# Substitutions in a nanobody modelled against a bacterial thioredoxin domain

A loop tryptophan, its broad indole ring set just ahead of a pair of cysteines, was the most distinctive residue of the site on this bacterial thioredoxin domain-containing protein. The binder was a 116-residue nanobody (VHH). No experiment underlies what follows: all structures and binding outcomes were computed.

Target sequence: MAVIVTNDQTFKQLISENEKVVVKYYADWCGACKMFAPKYRRVSDEEQYKDIVFLDVNAEENPDARHAAGVDNLPFLAIFKNGQLIEGSASGKEEYLRKLLEKLQQA

Starting nanobody: QVQLVESGGGLVRTGGSLRLSCAASGSISSYDIMKWYRQAPGLQREWIATIFSDGFTFYASSVEGRFTGSRENEETVYLYLNNLEPEDTAVYYCEVVDTRNDRSYWGQGTQVTVSS

This is the structural model for those sequences.
Amino acid sequence: MAVIVTNDQTFKQLISENEKVVVKYYADWCGACKMFAPKYRRVSDEEQYKDIVFLDVNAEENPDARHAAGVDNLPFLAIFKNGQLIEGSASGKEEYLRKLLEKLQQA
Amino acid sequence: QVQLVESGGGLVRTGGSLRLSCAASGSISSYDIMKWYRQAPGLQREWIATIFSDGFTFYASSVEGRFTGSRENEETVYLYLNNLEPEDTAVYYCEVVDTRNDRSYWGQGTQVTVSS
Repeated sequence: MAVIVTNDQTFKQLISENEKVVVKYYADWCGACKMFAPKYRRVSDEEQYKDIVFLDVNAEENPDARHAAGVDNLPFLAIFKNGQLIEGSASGKEEYLRKLLEKLQQA
Repeated sequence: QVQLVESGGGLVRTGGSLRLSCAASGSISSYDIMKWYRQAPGLQREWIATIFSDGFTFYASSVEGRFTGSRENEETVYLYLNNLEPEDTAVYYCEVVDTRNDRSYWGQGTQVTVSS
């Protein structure tokens, strides 16, 4: 499934309407975010994750979406299940992304 | 080795303001990220602000609009606390995050007490 670019106007609807959601927070000035983006995109295309919605949020431009996960640094990853934040942390590591996705599928 | 010292805490009435400082013993790199936290008695340490190397600042929703963080120079970071409430009473800590070496440096904290 393609990564969906999201903003404060659509974020809450996407989180509430989808059972399993992962969010990547970035900013245009963030070099680590740029390096992580291709990894996030590749993982989003894997068949095993077809039931998960992958969101992309510019944290600078979207404070409501940023606050929903308590984003304190970038890049930041968070998982939501049925509209509820389950876990999130600042990381640009593919290993952490996969840990979050596994946790999201167990619930 | 960077050592950090917070200062500027004290006793203030509800609605008052304080300026906290975080002073480094050496130069803070232009690539370092500065963070502020607070810890009230019996509670977990709470993140409240991140000042990125480019000057952009994220705030926790609990303090956004009331607190302002800024980097003064290579040795000093400020946190301006406005419209203080009793629930803001805590020990305030600064952290320097050296992302290039995966290291963090912490100060010892400064007490802020907000009376009714």

Residues were numbered sequentially along each chain, without an antibody scheme. The site comprised target loop residues Trp29, Ala59, Glu60 and Gly70 to Leu74, with helical Arg66 and His67. The binder met it mainly through CDR2, helped by CDR1 and the framework. Each mutant was made from, and compared with, the current lead, initially the starting nanobody.

## Ile33Leu

Mutant Ile33Leu preserved predicted binding. In the binder's CDR1, Ile33 had only grazed target Asn73, whereas leucine, branching further from the backbone, rested against it. The closer contact brought no evident benefit, and the lead was unchanged.

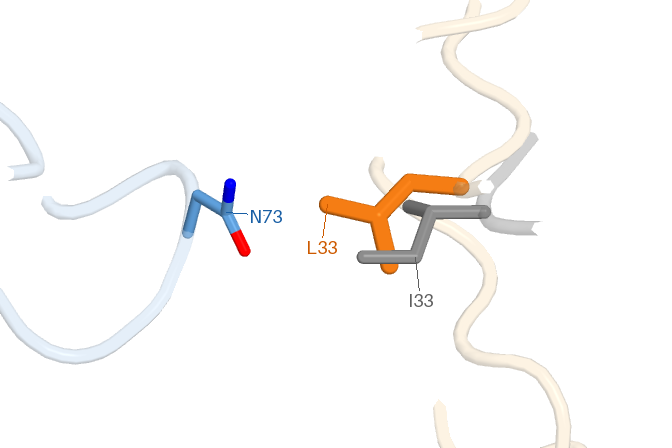
Ile33Leu beside target Asn73, with the old side chain gray, the new one orange and target residues blue. Each close-up shows one of several predicted models, with close polar atoms joined by dashes; the text counts only contacts that most of the models share.

## Phe52Arg + Phe56Ser

Swapping in Phe52Arg + Phe56Ser gave a far weaker predicted binder. Both CDR2 phenylalanines had lain against target Trp29, with Phe52 also meeting Asn73 and Phe56 meeting Glu60. The mutant could not be placed reliably. Losing both rings probably undid the packing around the indole, although their separate contributions were unresolved.

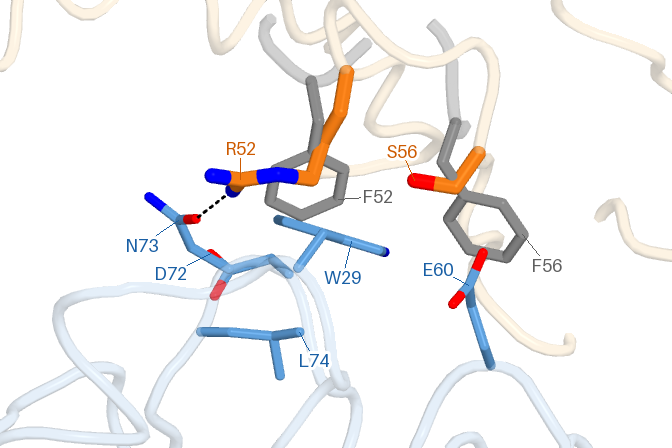
Phe52Arg + Phe56Ser with target Trp29, Glu60 and Asp72 to Leu74.

## Phe58Leu

Phe58Leu was expected to make binding neither stronger nor weaker. The binder's Phe58, in CDR2, had sat among target Ala59, Arg66, Val71 and Leu74. The mutant docked differently, with Leu58 against target Ala68, so the tie did not show that leucine could fill the ring's original place. Phe58 was retained.

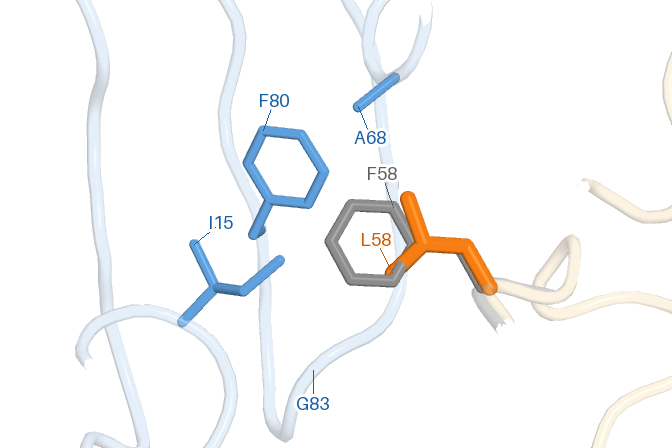
Phe58Leu near target Ile15, Ala68, Phe80 and Gly83, with the old binder laid onto the new pose.

## Phe56Leu + Phe58Ile

With Phe56Leu + Phe58Ile in place, predicted binding fell sharply, and no dependable complex emerged. The binder lost one ring from target Trp29 and Glu60 and another from the patch around Val71. Both replacements were hydrophobic, suggesting that nonpolar character alone was insufficient at one or both positions.

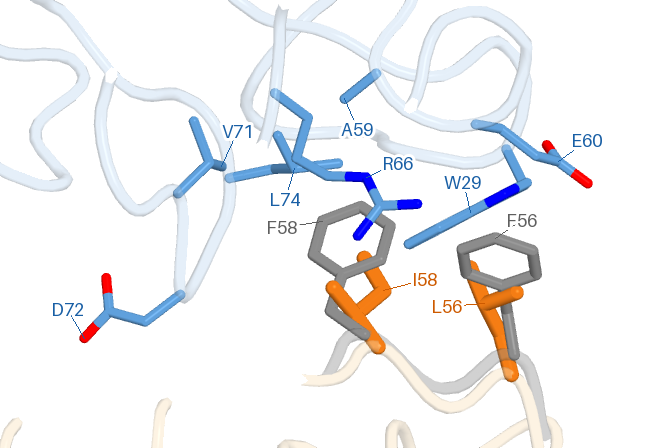
Phe56Leu + Phe58Ile laid onto the earlier pose, near target Trp29, Glu60, Arg66, Val71 and Leu74.

## Phe56Val + Phe58Met

Phe56Val + Phe58Met on the binder took predicted binding far below the current lead, leaving the docking uncertain. Short valine may have failed to reach target Trp29, or flexible methionine may have fitted poorly against Val71 and Leu74. The pair did not distinguish these possibilities.

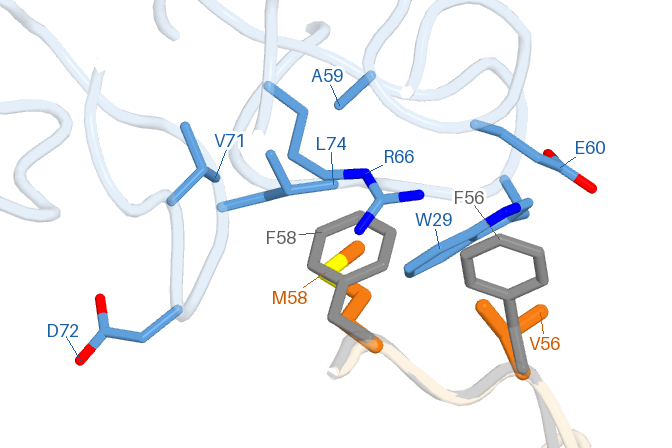
Phe56Val + Phe58Met laid onto the earlier pose, near target Trp29, Glu60, Arg66, Val71 and Leu74.

## Ile33Tyr + Phe56Tyr

Mutant Ile33Tyr + Phe56Tyr showed greatly diminished predicted binding and no trustworthy placement. It put a bulky ring where binder Ile33 had just brushed target Asn73, and added a hydroxyl to the ring facing Trp29 and Glu60. Crowding at either position was plausible, but neither substitution could be blamed individually.

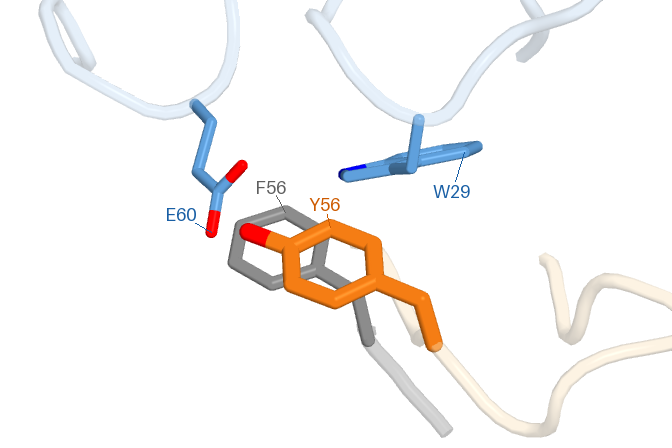
The Phe56Tyr substitution of this pair, with target Trp29 and Glu60.

## Phe52Tyr

Swapping in Phe52Tyr left the nanobody a weaker predicted binder, with an unresolved binding mode. Only a hydroxyl had been added to the ring that met target Trp29 and Asn73. This suggested a snug space with little room, or no hydrogen-bonding partner, for a polar tip.

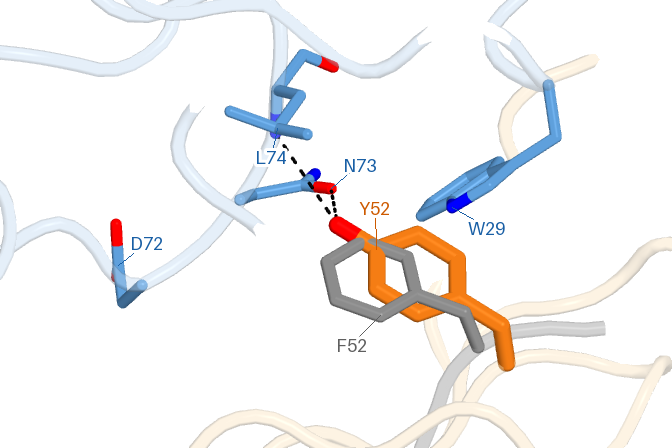
Phe52Tyr with target Trp29 and Asp72 to Leu74.

## Asp54Ile

There was reason to expect that Asp54Ile made binding stronger. This CDR2 position lay against target Trp29 both before and after. A carboxylate is costly to shield from water, so an uncharged, nonpolar side chain probably made a better neighbour for the indole. The mutant became the current lead.

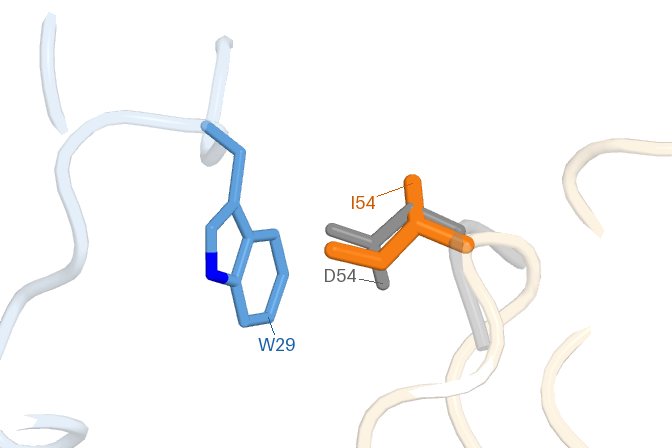
Asp54Ile beside target Trp29.

## Phe52Trp

With Phe52Trp in place, modelled binding dropped steeply, and the binder could not be positioned with confidence. Tryptophan remained aromatic, but its double ring was probably too large for the space phenylalanine had occupied against target Trp29 and Asn73. Like tyrosine, it pointed to a close steric fit.

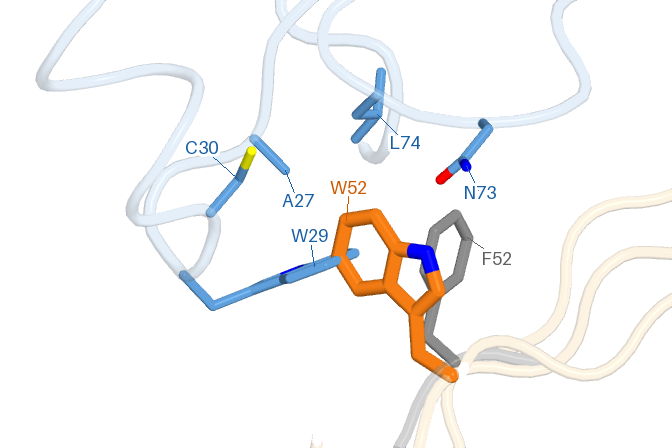
Phe52Trp laid onto the earlier pose, near target Ala27, Trp29, Cys30, Asn73 and Leu74.

## Phe58Thr

Phe58Thr on the binder sent predicted binding far below the current lead, and no convincing arrangement was found. Small, polar threonine presumably could not cover target Ala59, Val71, Leu74 and the aliphatic stem of Arg66 as the ring had. Made alone, it showed how much the modelled interface relied on this position.

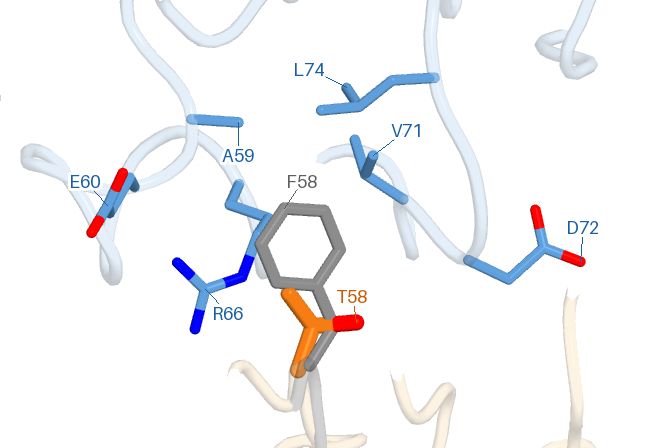
Phe58Thr laid onto the earlier pose, near target Ala59, Arg66, Val71 and Leu74.

## Phe58Trp

Mutant Phe58Trp had diminished predicted binding. The indole kept phenylalanine's contacts with target Ala59, Arg66, Val71 and Leu74, but a salt bridge that the current lead formed between framework Glu64 and target Arg66 disappeared. The larger ring may have fitted less well and disturbed that arginine. Phe58 stayed.

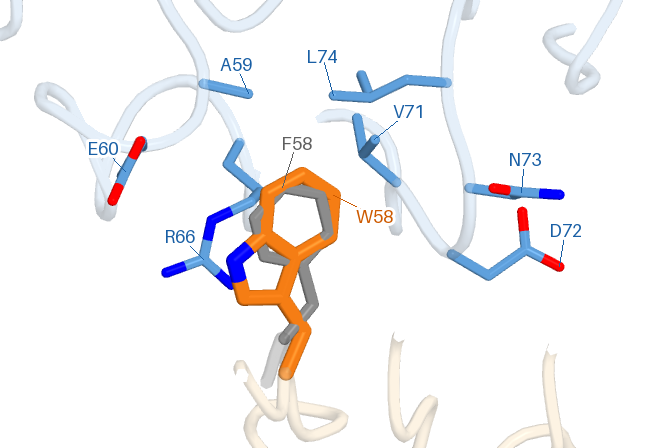
Phe58Trp among target Ala59, Arg66, Val71 and Leu74.

## Ile33Val + Val97Ile

Swapping in Ile33Val + Val97Ile produced a stronger predicted binder. Val33 skimmed target Asn73 much as isoleucine had, while CDR3 position 97, previously without a persistent contact, now lightly touched the same residue. The salt bridge from binder Glu64 to target Arg66 was lost. These contacts did not explain the gain, and neither substitution was tested alone. Both entered the current lead.

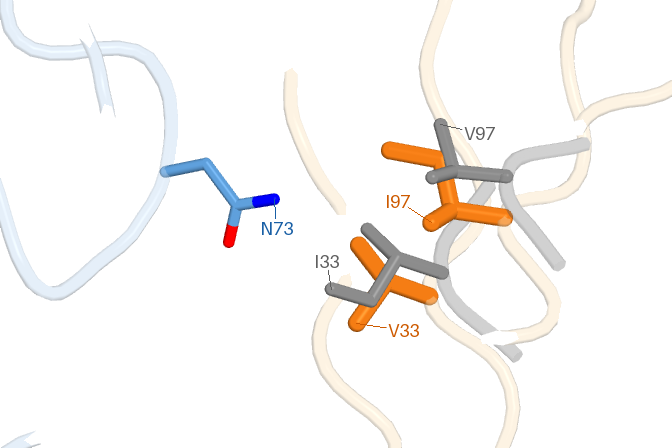
Ile33Val + Val97Ile near target Asn73.

## Ile54Leu

Ile54Leu was expected to leave binding about the same. Leucine lacked isoleucine's steady contact with target Trp29, while binder Glu64 regained its salt bridge to target Arg66. The two effects may have cancelled, or the earlier gain at position 54 may have come mainly from removing aspartate. Ile54 was kept.

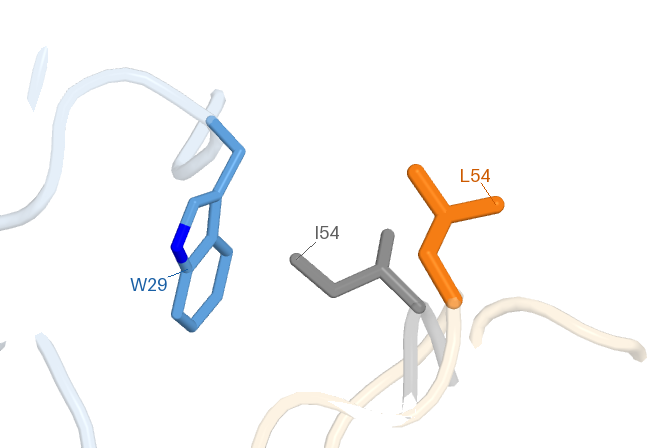
Ile54Leu near target Trp29.

## Phe52Gly

With Phe52Gly in place, computed binding fell heavily, and the mutant had no well-defined docking. Glycine removed the whole side chain that had met target Trp29 and Asn73, probably leaving a void and loosening CDR2. Phenylalanine thus outperformed both smaller and larger replacements in the models.

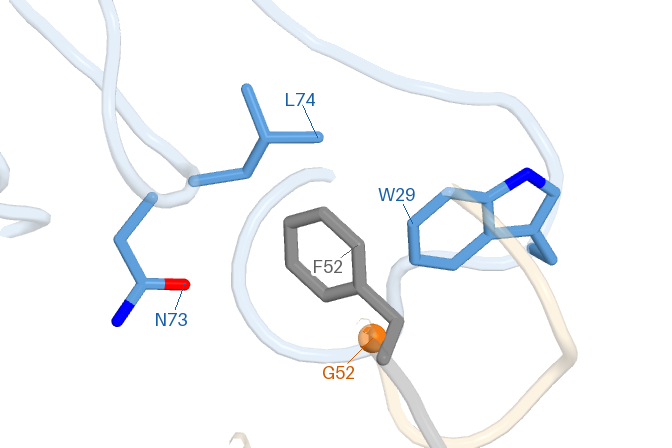
Phe52Gly laid onto the earlier pose, near target Trp29, Asn73 and Leu74.

## Phe56Arg

Phe56Arg on the binder raised predicted binding above the current lead. Phenylalanine had merely rested against target Trp29 and Glu60; arginine kept the Trp29 contact and formed a salt bridge with Glu60. The bridge between binder Glu64 and target Arg66 also returned. Arginine probably suited this spot because its long stem and flat, cationic head could lie along an indole while pairing with a carboxylate. The substitution was carried forward.

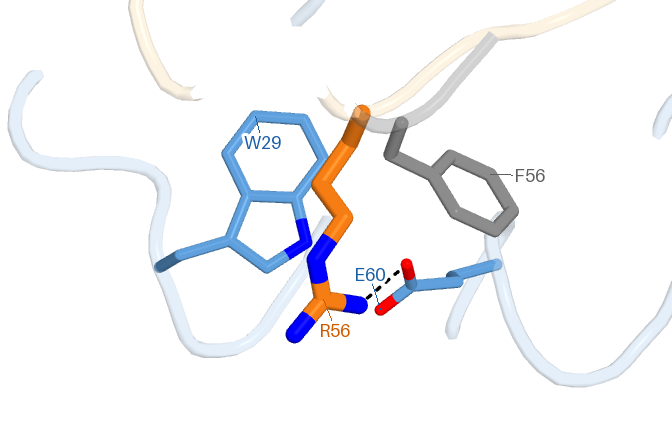
Phe56Arg with target Trp29 and Glu60.

## Thr50Arg

Mutant Thr50Arg showed severely diminished predicted binding and yielded no credible complex. Thr50, in CDR2, had hydrogen-bonded to the backbone of target Asp72. Although arginine offered a complementary charge, binder Lys35 already paired with that aspartate. The long side chain probably crowded the loop while sacrificing the short hydrogen bond, and Thr50 was retained.

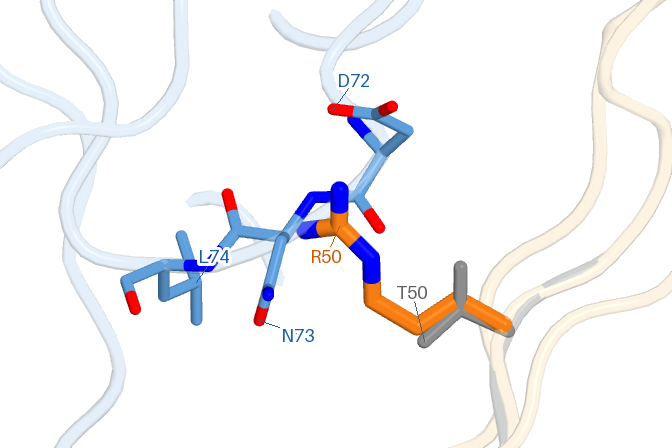
Thr50Arg laid onto the earlier pose, near target Asp72 to Leu74.

## The final design

The best design carried Ile33Val + Asp54Ile + Phe56Arg + Val97Ile. It was predicted to bind far better than the starting nanobody, although its modelled interface was only moderately confident.

Final sequence: QVQLVESGGGLVRTGGSLRLSCAASGSISSYDVMKWYRQAPGLQREWIATIFSIGRTFYASSVEGRFTGSRENEETVYLYLNNLEPEDTAVYYCEVIDTRNDRSYWGQGTQVTVSS

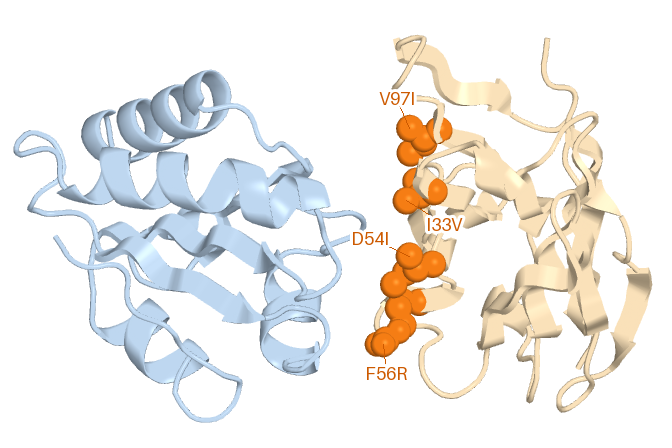
The whole final complex, with the target pale blue, the binder pale orange and side chains differing from the start as orange spheres.

## What the predictions favored

The predictions favored two binder phenylalanines as anchors: Phe52 against target Trp29, Asn73 and Leu74, and Phe58 against Ala59, Glu60, Arg66, Val71 and Leu74. Around target Trp29, they preferred a nonpolar residue to aspartate at binder position 54, and an arginine at 56 that could also reach Glu60. Near target Asn73, modest aliphatic side chains were favored, with binder Val33 and Ile97 supported only as a pair.

Target Asp72 was held by a backbone hydrogen bond from binder Thr50 and a salt bridge from Lys35, with Trp47 against it and Val71. At the helix, binder Tyr59, Ser61 and Glu64 engaged target His67, and Glu64 also paired with Arg66. Of these binder residues only Thr50 was varied, so the need for the others remained untested.

The models argued against enlarging or removing the ring at binder position 52, and against threonine or tryptophan at 58, where leucine held level only by docking differently. They also disfavored arginine at 50, and every mutant that replaced two of the original CDR2 phenylalanines together. Added positive charge helped at position 56, where it kept the existing packing and found an acidic partner.